A binder for this site has to handle a mostly helical surface on which charged side chains lie right beside aromatic and aliphatic ones. It needs to cover the nonpolar patches without stripping water from a charge and leaving it unpaired. The target is AGAP003941-PA from the gambiae species complex, possibly just one domain of it, and the binder is a nanobody, numbered sequentially along its chain. All structures and binding changes here are computed predictions rather than experimental observations.

Target sequence: MSEQRRRVLDLYKRLQYMGREYPGGPEKFRQRCYNAFKRQSTETDPEKIEKAIGLGEYVVKEIEALYSLRKYRAMKRRYYDEK

Starting nanobody: QVQLQESGGGLVQAGDSLRLSCTTSGSSLDTYSMGWFRQAPGEEREFGASISILGRTNYADSVKGRFTISRDNAKNTVYLQMNSLKAEDTAVYYCAAIPGFFDARSDDYDYWGQGTQVTVSS

Structure prediction before any mutation:
């Protein structure tokens, strides 16, 4: 199994997991990912696949930031409300 | 949920600068990627600039080097600094917000402001 193919499979697994808590629901997340990757590549060209991997890695980082900020705000509200 | 309000538009001369602001009340913008789009009469809305949650920026070729997008999450505000304005920059400018990040240039955003008019004349 090529290194590039392994990276694609790992990225796909991470994105599937991350979409479960997306605002607007997992189906909207899946569709937005599909549309973004479709615009980046429509073939098995290694160069286009590398671009799509790069986009996916940015999406992962940005979604992690979203979830961390939501968790921080929820925790902060509960702390102040309990006082 | 998110209600976006643009401000800072107006009538200016070619070569002038303007700064647009986009704010919200009631919700934080820090979990959103933000975009500025513009639409001239009779034309389709076009991408101008975007800034992600982590601060990654992207610009349309037509504005690159003249426009700068920035954000101040503490103030729930996104800015568009527009320098060296041209007649072709005349449009209604819209602010938009999407949770997360997927495509810097897509117009698939959940929330849109009402727009602010920018008119560039000689």
């Amino acid at each position: 199994m090529s290194e590039q193919r392994r990276r694609v499979l790992d990225l796909y697994k991470r994105l599937q997991y991350m979409g479960r808590e997306y605002p607007g629901g997992p189906e909207k997340f899946r569709q937005r990912c599909y549309n973004a990757f479709k615009r980046q590549s429509t073939e098995t060209d290694p160069e286009k696949i590398e671009k799509a991997i790069g986009l996916g890695e940015y999406v992962v980082k940005e979604i992690e930031a979203l979830y961390s900020l939501r968790k921080y705000r929820a925790m902060k509200r509960r702390y102040y409300d309990e006082k | 949920q998110v209600q976006l309000q643009e401000s800072g538009g107006g009538l200016v001369q070619a070569g002038d600068s303007l700064r647009l602001s986009c704010t919200t009340s009631g919700s934080s913008l820090d979990t959103y990627s933000m975009g500025w789009f513009r639409q001239a009469p009779g034309e389709e809305r076009e991408f101008g600039a975007s800034i992600s949650i982590l601060g990654r920026t992207n610009y349309a070729d037509s504005v690159k080097g003249r426009f700068t997008i920035s954000r101040d999450n503490a103030k729930n505000t996104v800015y568009l600094q527009m320098n060296s304005l041209k007649a072709e920059d005349t449009a209604v400018y819209y602010c938009a917000a999407i949770p997360g990040f997927f495509d810097a240039r897509s117009d698939d955003y959940d929330y849109w402001g009402q727009g602010t008019q920018v008119t560039v004349s000689s």

Each design is compared with the parent sequence, meaning the best one so far.

The first design makes P99V in CDR3. P99 rests against the target's Y22 and P23, and its backbone hydrogen bonds to Y22. Predicted binding is weaker. V99 only grazes Y22, and the binder's F101 and F102 lose contact with target E62 and Y22 respectively, although its D108 gains a backbone hydrogen bond to R32. Proline's ring probably holds the loop in a shape that suits this surface.

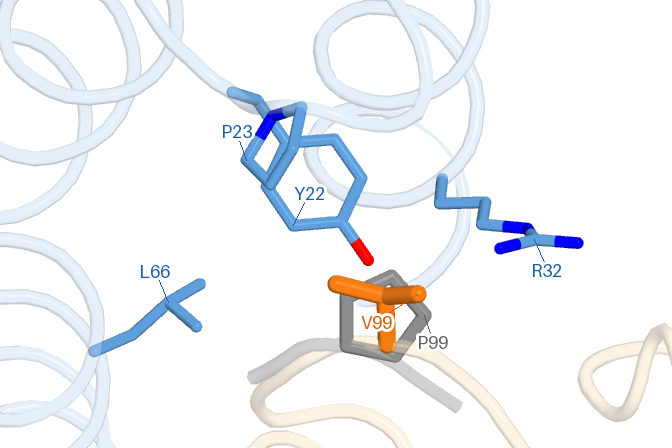
P99V near target Y22, P23, R32 and L66, with the old side chain gray, the new one orange and target residues blue. Dashes in these pictures mark polar contacts in a single prediction; a bond that most other predictions lack is treated as absent in the text.

Next, F101R is combined with Y109W, both in CDR3. F101 lies against target Y58, V59 and E62, while Y109 only brushes R32. The pair weakens predicted binding. R101 makes just a glancing contact with V59, and W109 is as peripheral as the tyrosine was. Lost packing may contribute, but the effects of the two mutations cannot be separated.

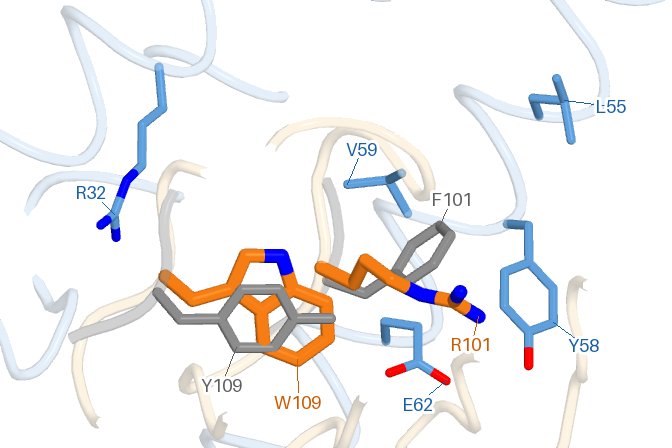
F101R and Y109W with target R32, Y58, V59 and E62.

S52K in CDR2 is paired with D110Y in CDR3. S52 hydrogen bonds to the target's E62, and D110 forms salt bridges with its K28 and R32. Predicted binding is far weaker, and no reliable bound structure emerges. Lysine may be too long for the serine's place, and tyrosine lacks the aspartate's charge, so either could be responsible.

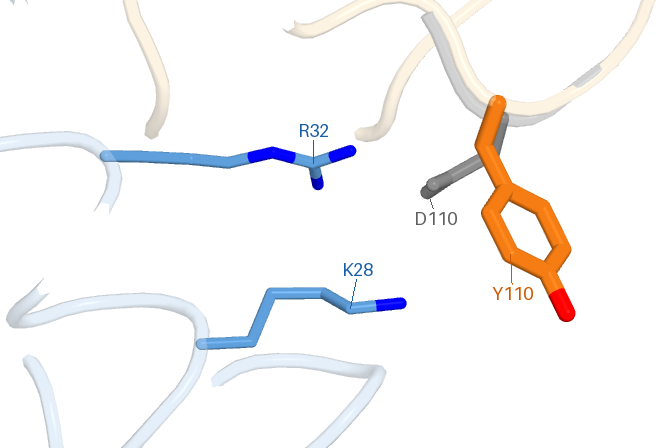
D110Y laid onto the parent's pose, beside target K28 and R32.

Another design changes adjacent CDR3 residues with F101K and F102L. F101 covers target Y58, V59 and E62, and F102 sits among Y22, F29, R32 and C33. Here predicted binding is stronger, and this becomes the parent sequence. K101 hardly reaches V59, while L102 keeps F29, R32 and C33 but lets go of Y22. Elsewhere, the binder's R56 gains a backbone hydrogen bond to Y58, and its P99 meets L66. Removing bulky rings may let the loops settle better, though neither mutation can be credited individually.

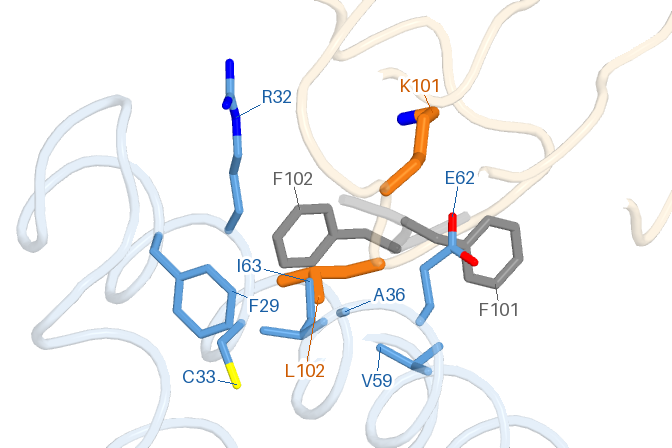
F101K and F102L with target F29, R32, C33, V59 and E62.

On this background come S52E and K101V. S52 now hydrogen bonds to target Y58 and E62, and K101 is at the fringe of V59. The model predicts much weaker binding. E52 finds no steady partner, V101 stays marginal, and the binder's T31 and D108 lose packing against L66 and R32 respectively. Repulsion between E52 and the target's E62 is a plausible cause, but the valine may also contribute.

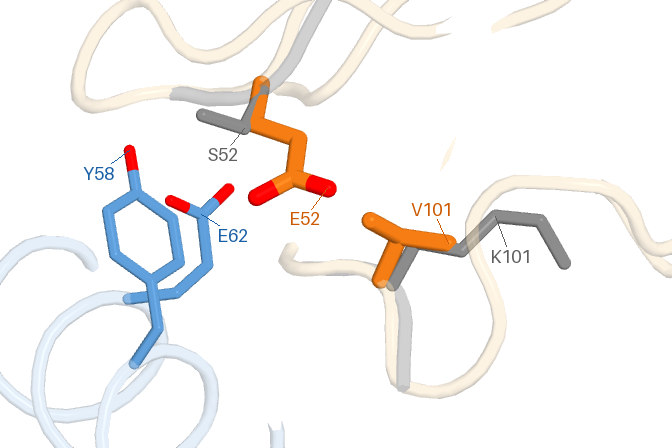
S52E and K101V, shown with target Y58 and E62.

D110Y is then tried alone, replacing the aspartate that pairs with target K28 and R32. Predicted binding is again far weaker, with no dependable pose. This mutation is therefore damaging even without S52K, most likely because a neutral ring cannot balance the target's positive charges.

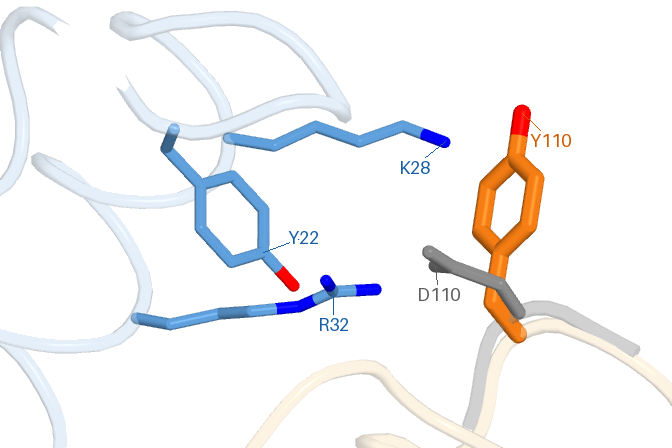
D110Y superimposed on the parent's pose near target Y22, K28 and R32.

I98T changes a CDR3 residue that only lightly touches target Y22 and R32. Predicted binding comes out weaker. T98 does hydrogen bond to R32, but the binder's L102 loses its packing on that arginine and picks up V59. The new bond may not repay the water it displaces or the disturbance to nearby packing.

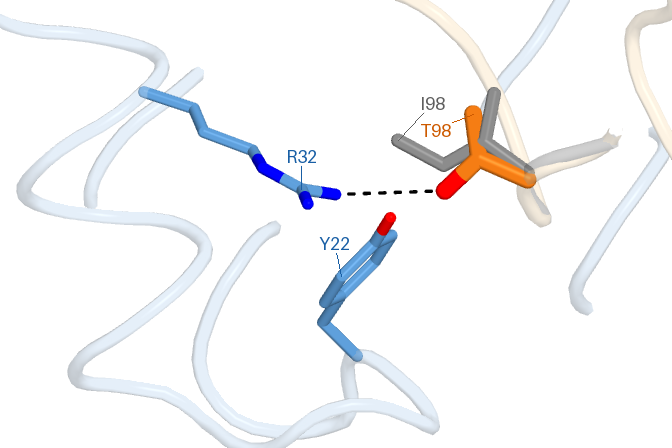
I98T beside target Y22 and R32.

In CDR2, L54W replaces a leucine that nestles against target Y58, K61, E62 and A65 and hydrogen bonds to E62 through its backbone. The result is much weaker predicted binding, and the complex cannot be modelled with confidence. Tryptophan is probably too large for a spot that leucine already fits closely.

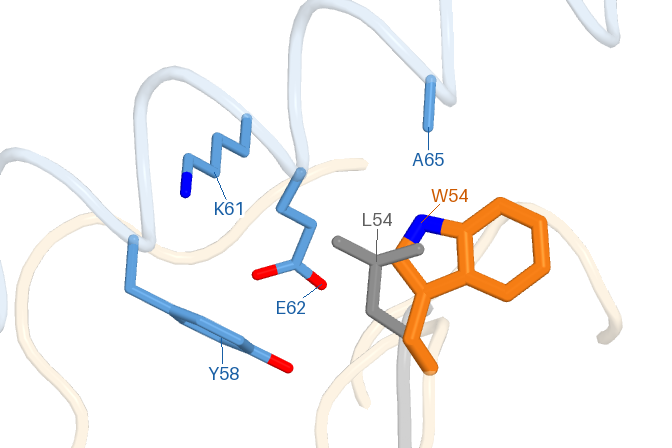
L54W with target Y58, K61, E62 and A65.

R56K, also in CDR2, alters a residue that leans on target Y58 and makes a backbone hydrogen bond with it. Predicted binding is essentially unchanged, and the parent keeps its arginine. K56 preserves both interactions, which suggests that either long, basic side chain can serve here.

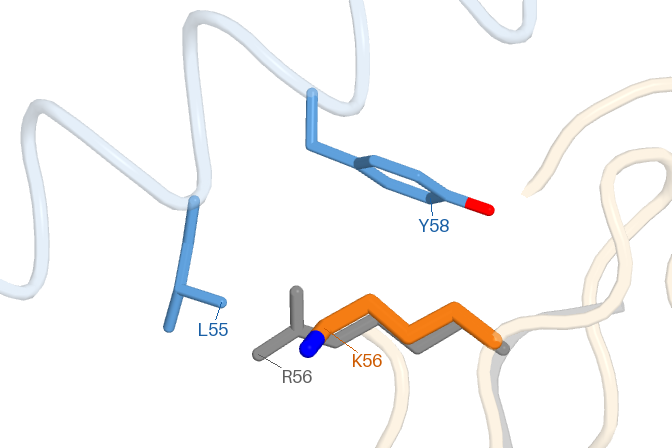
R56K next to target L55 and Y58.

The next design joins T31K in CDR1 with L102V in CDR3. T31 touches the target's L66 and L69, while L102 lies against its F29, R32 and C33. Together they make predicted binding far weaker. K31 puts a positive charge close to target R70 and R73, and the shorter V102 retains F29 and C33 but loses R32. Repulsion and poorer packing are both reasonable explanations, with their shares unknown.

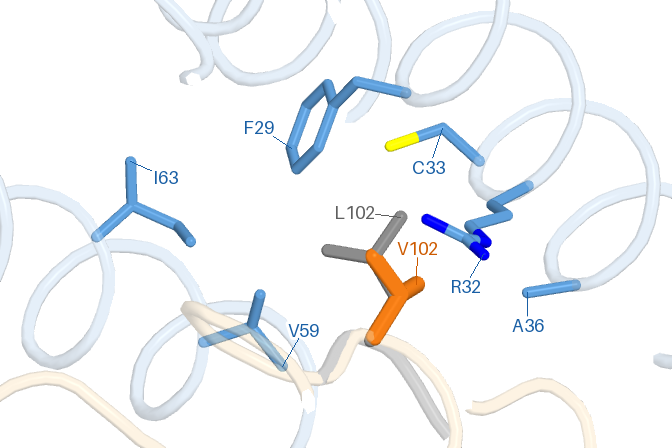
L102V among target F29, R32, C33 and A36.

I53Y and I98Y put tyrosines into CDR2 and CDR3. I53 contacts target E62 and L66, with a backbone hydrogen bond to E62, and I98 skims Y22 and R32. Binding is predicted to be much weaker, and no convincing pose is found. One or both rings may crowd the interface, but there are no reliable contacts to confirm it.

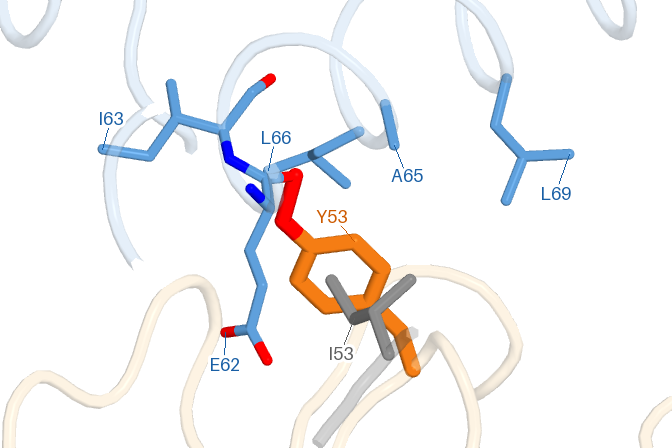
I53Y with target E62, A65, L66 and L69.

I53N puts a polar amide in place of that same isoleucine against target E62 and L66. Predicted binding is stronger, so the mutation joins F101K and F102L in the parent sequence. N53 gives up L66 but still lies against E62 and hydrogen bonds to its backbone. The binder's R56 gains a salt bridge with E62, and its D30 packs against L69. Meanwhile, hydrogen bonds from binder S52 and R56 to Y58, and from L54 to E62, disappear. The likely benefit is a better polar arrangement around the target's glutamate.

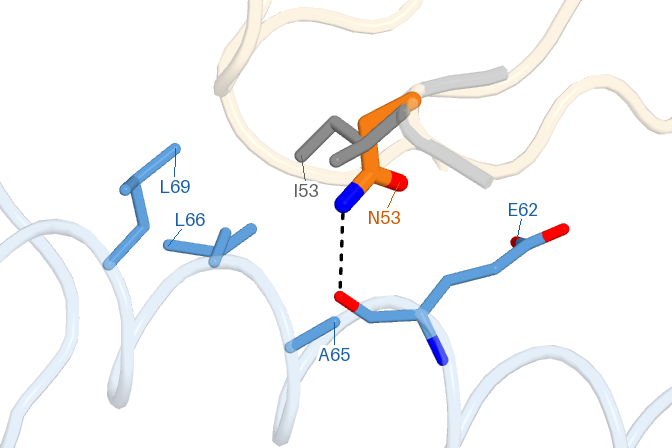
I53N beside target E62, A65, L66 and L69.

D110Q swaps the acidic partner of target K28 and R32 for a slightly longer, neutral amide. Predicted binding becomes far weaker, leaving no trustworthy structure. Glutamine can still form hydrogen bonds, so this result, like D110Y, points to a need for the negative charge.

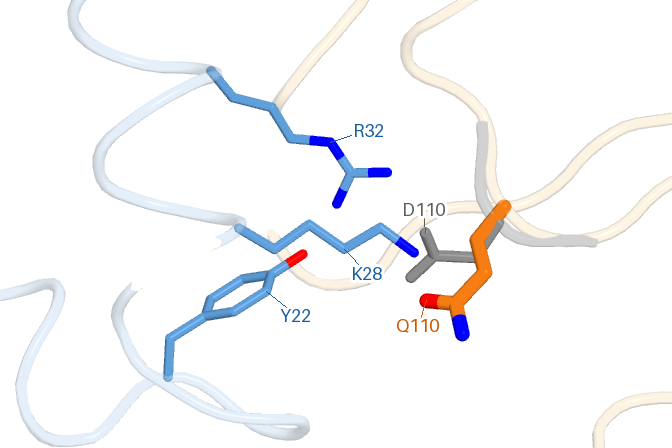
D110Q placed on the parent's pose with target Y22, K28 and R32.

Nearby in CDR3, D108N changes an aspartate that both packs against target R32 and forms a salt bridge with it. This too gives much weaker predicted binding. N108 scarcely touches R32, and the binder's D30 and P99 lose packing on L69 and Y22 respectively. Since asparagine is nearly the same shape as aspartate, the missing charge is the probable cause.

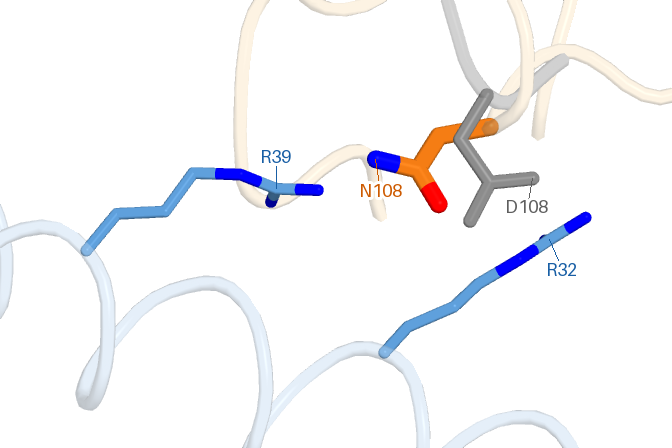
D108N near target R32 and R39.

Y109S is combined with D110L. Y109 has only a slight contact with target R32, whereas D110 pairs with both K28 and R32. Predicted binding is far weaker, and the pose is uncertain. Losing the charge at binder position 110 could explain this, as with tyrosine and glutamine, although the serine's own effect is unknown.

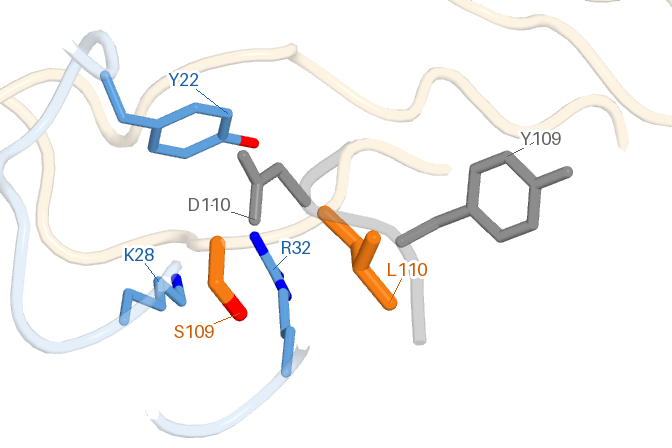
Y109S and D110L laid onto the parent's pose near target Y22, K28 and R32.

P99L replaces the proline that sits on target Y22 and P23 and hydrogen bonds to Y22 through its backbone. The prediction is much weaker binding, with no credible bound arrangement. Valine also fares worse here, which suggests that a nonpolar side chain alone cannot supply proline's compact shape and backbone constraint.

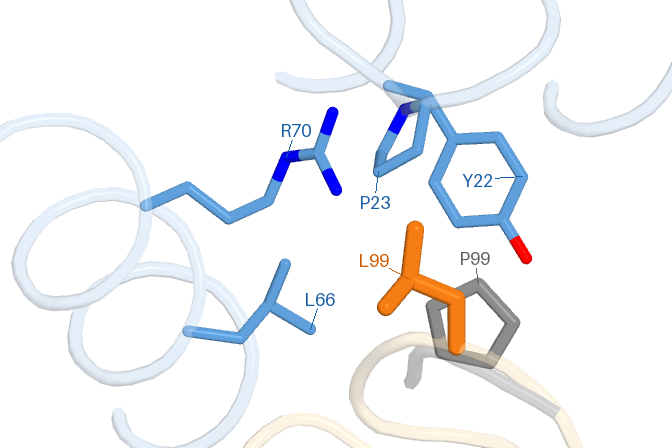
P99L superimposed on the parent's pose with target Y22, P23, L66 and R70.

The best design overall carries I53N, F101K and F102L. Its predicted binding is far stronger than that of the starting nanobody, and its interface is modelled with confidence.

Final sequence: QVQLQESGGGLVQAGDSLRLSCTTSGSSLDTYSMGWFRQAPGEEREFGASISNLGRTNYADSVKGRFTISRDNAKNTVYLQMNSLKAEDTAVYYCAAIPGKLDARSDDYDYWGQGTQVTVSS

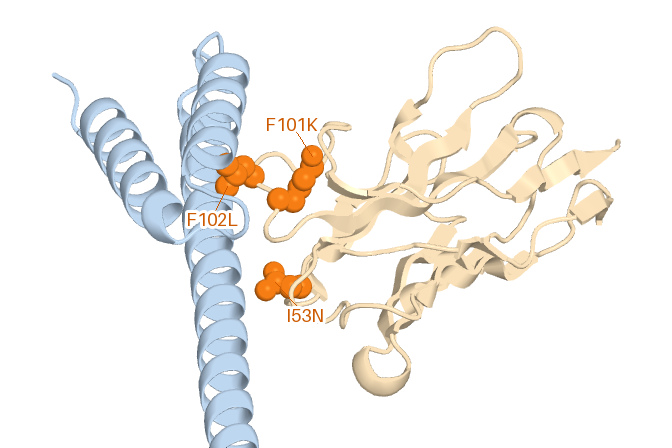
The final complex, with the target pale blue, the binder pale orange and side chains that differ from the start as orange spheres.

For this target, the predictions most clearly favor acidic side chains facing K28 and R32, supplied by the binder's D108 and D110. Binder D103 and D30 also pair with target R39 and R73, though neither is tested by mutation. Nonpolar packing comes from binder P99 on Y22 and P23, L54 on K61, E62 and A65, and L102 on F29, R32 and C33, with I98 preferred over threonine beside R32. Around the target's E62, the favored arrangement is small, polar S52 and N53 together with a long, basic residue at 56. Binder position 101 contributes little direct contact in the best design.

The predictions argue against neutralizing D108 or D110, replacing P99, or putting tryptophan at 54. With less certainty, because these mutations come in pairs, they also discourage a charged residue at 52, tyrosines at 53 and 98, valine at 102, and a positive charge at 31 facing the target's R70 and R73.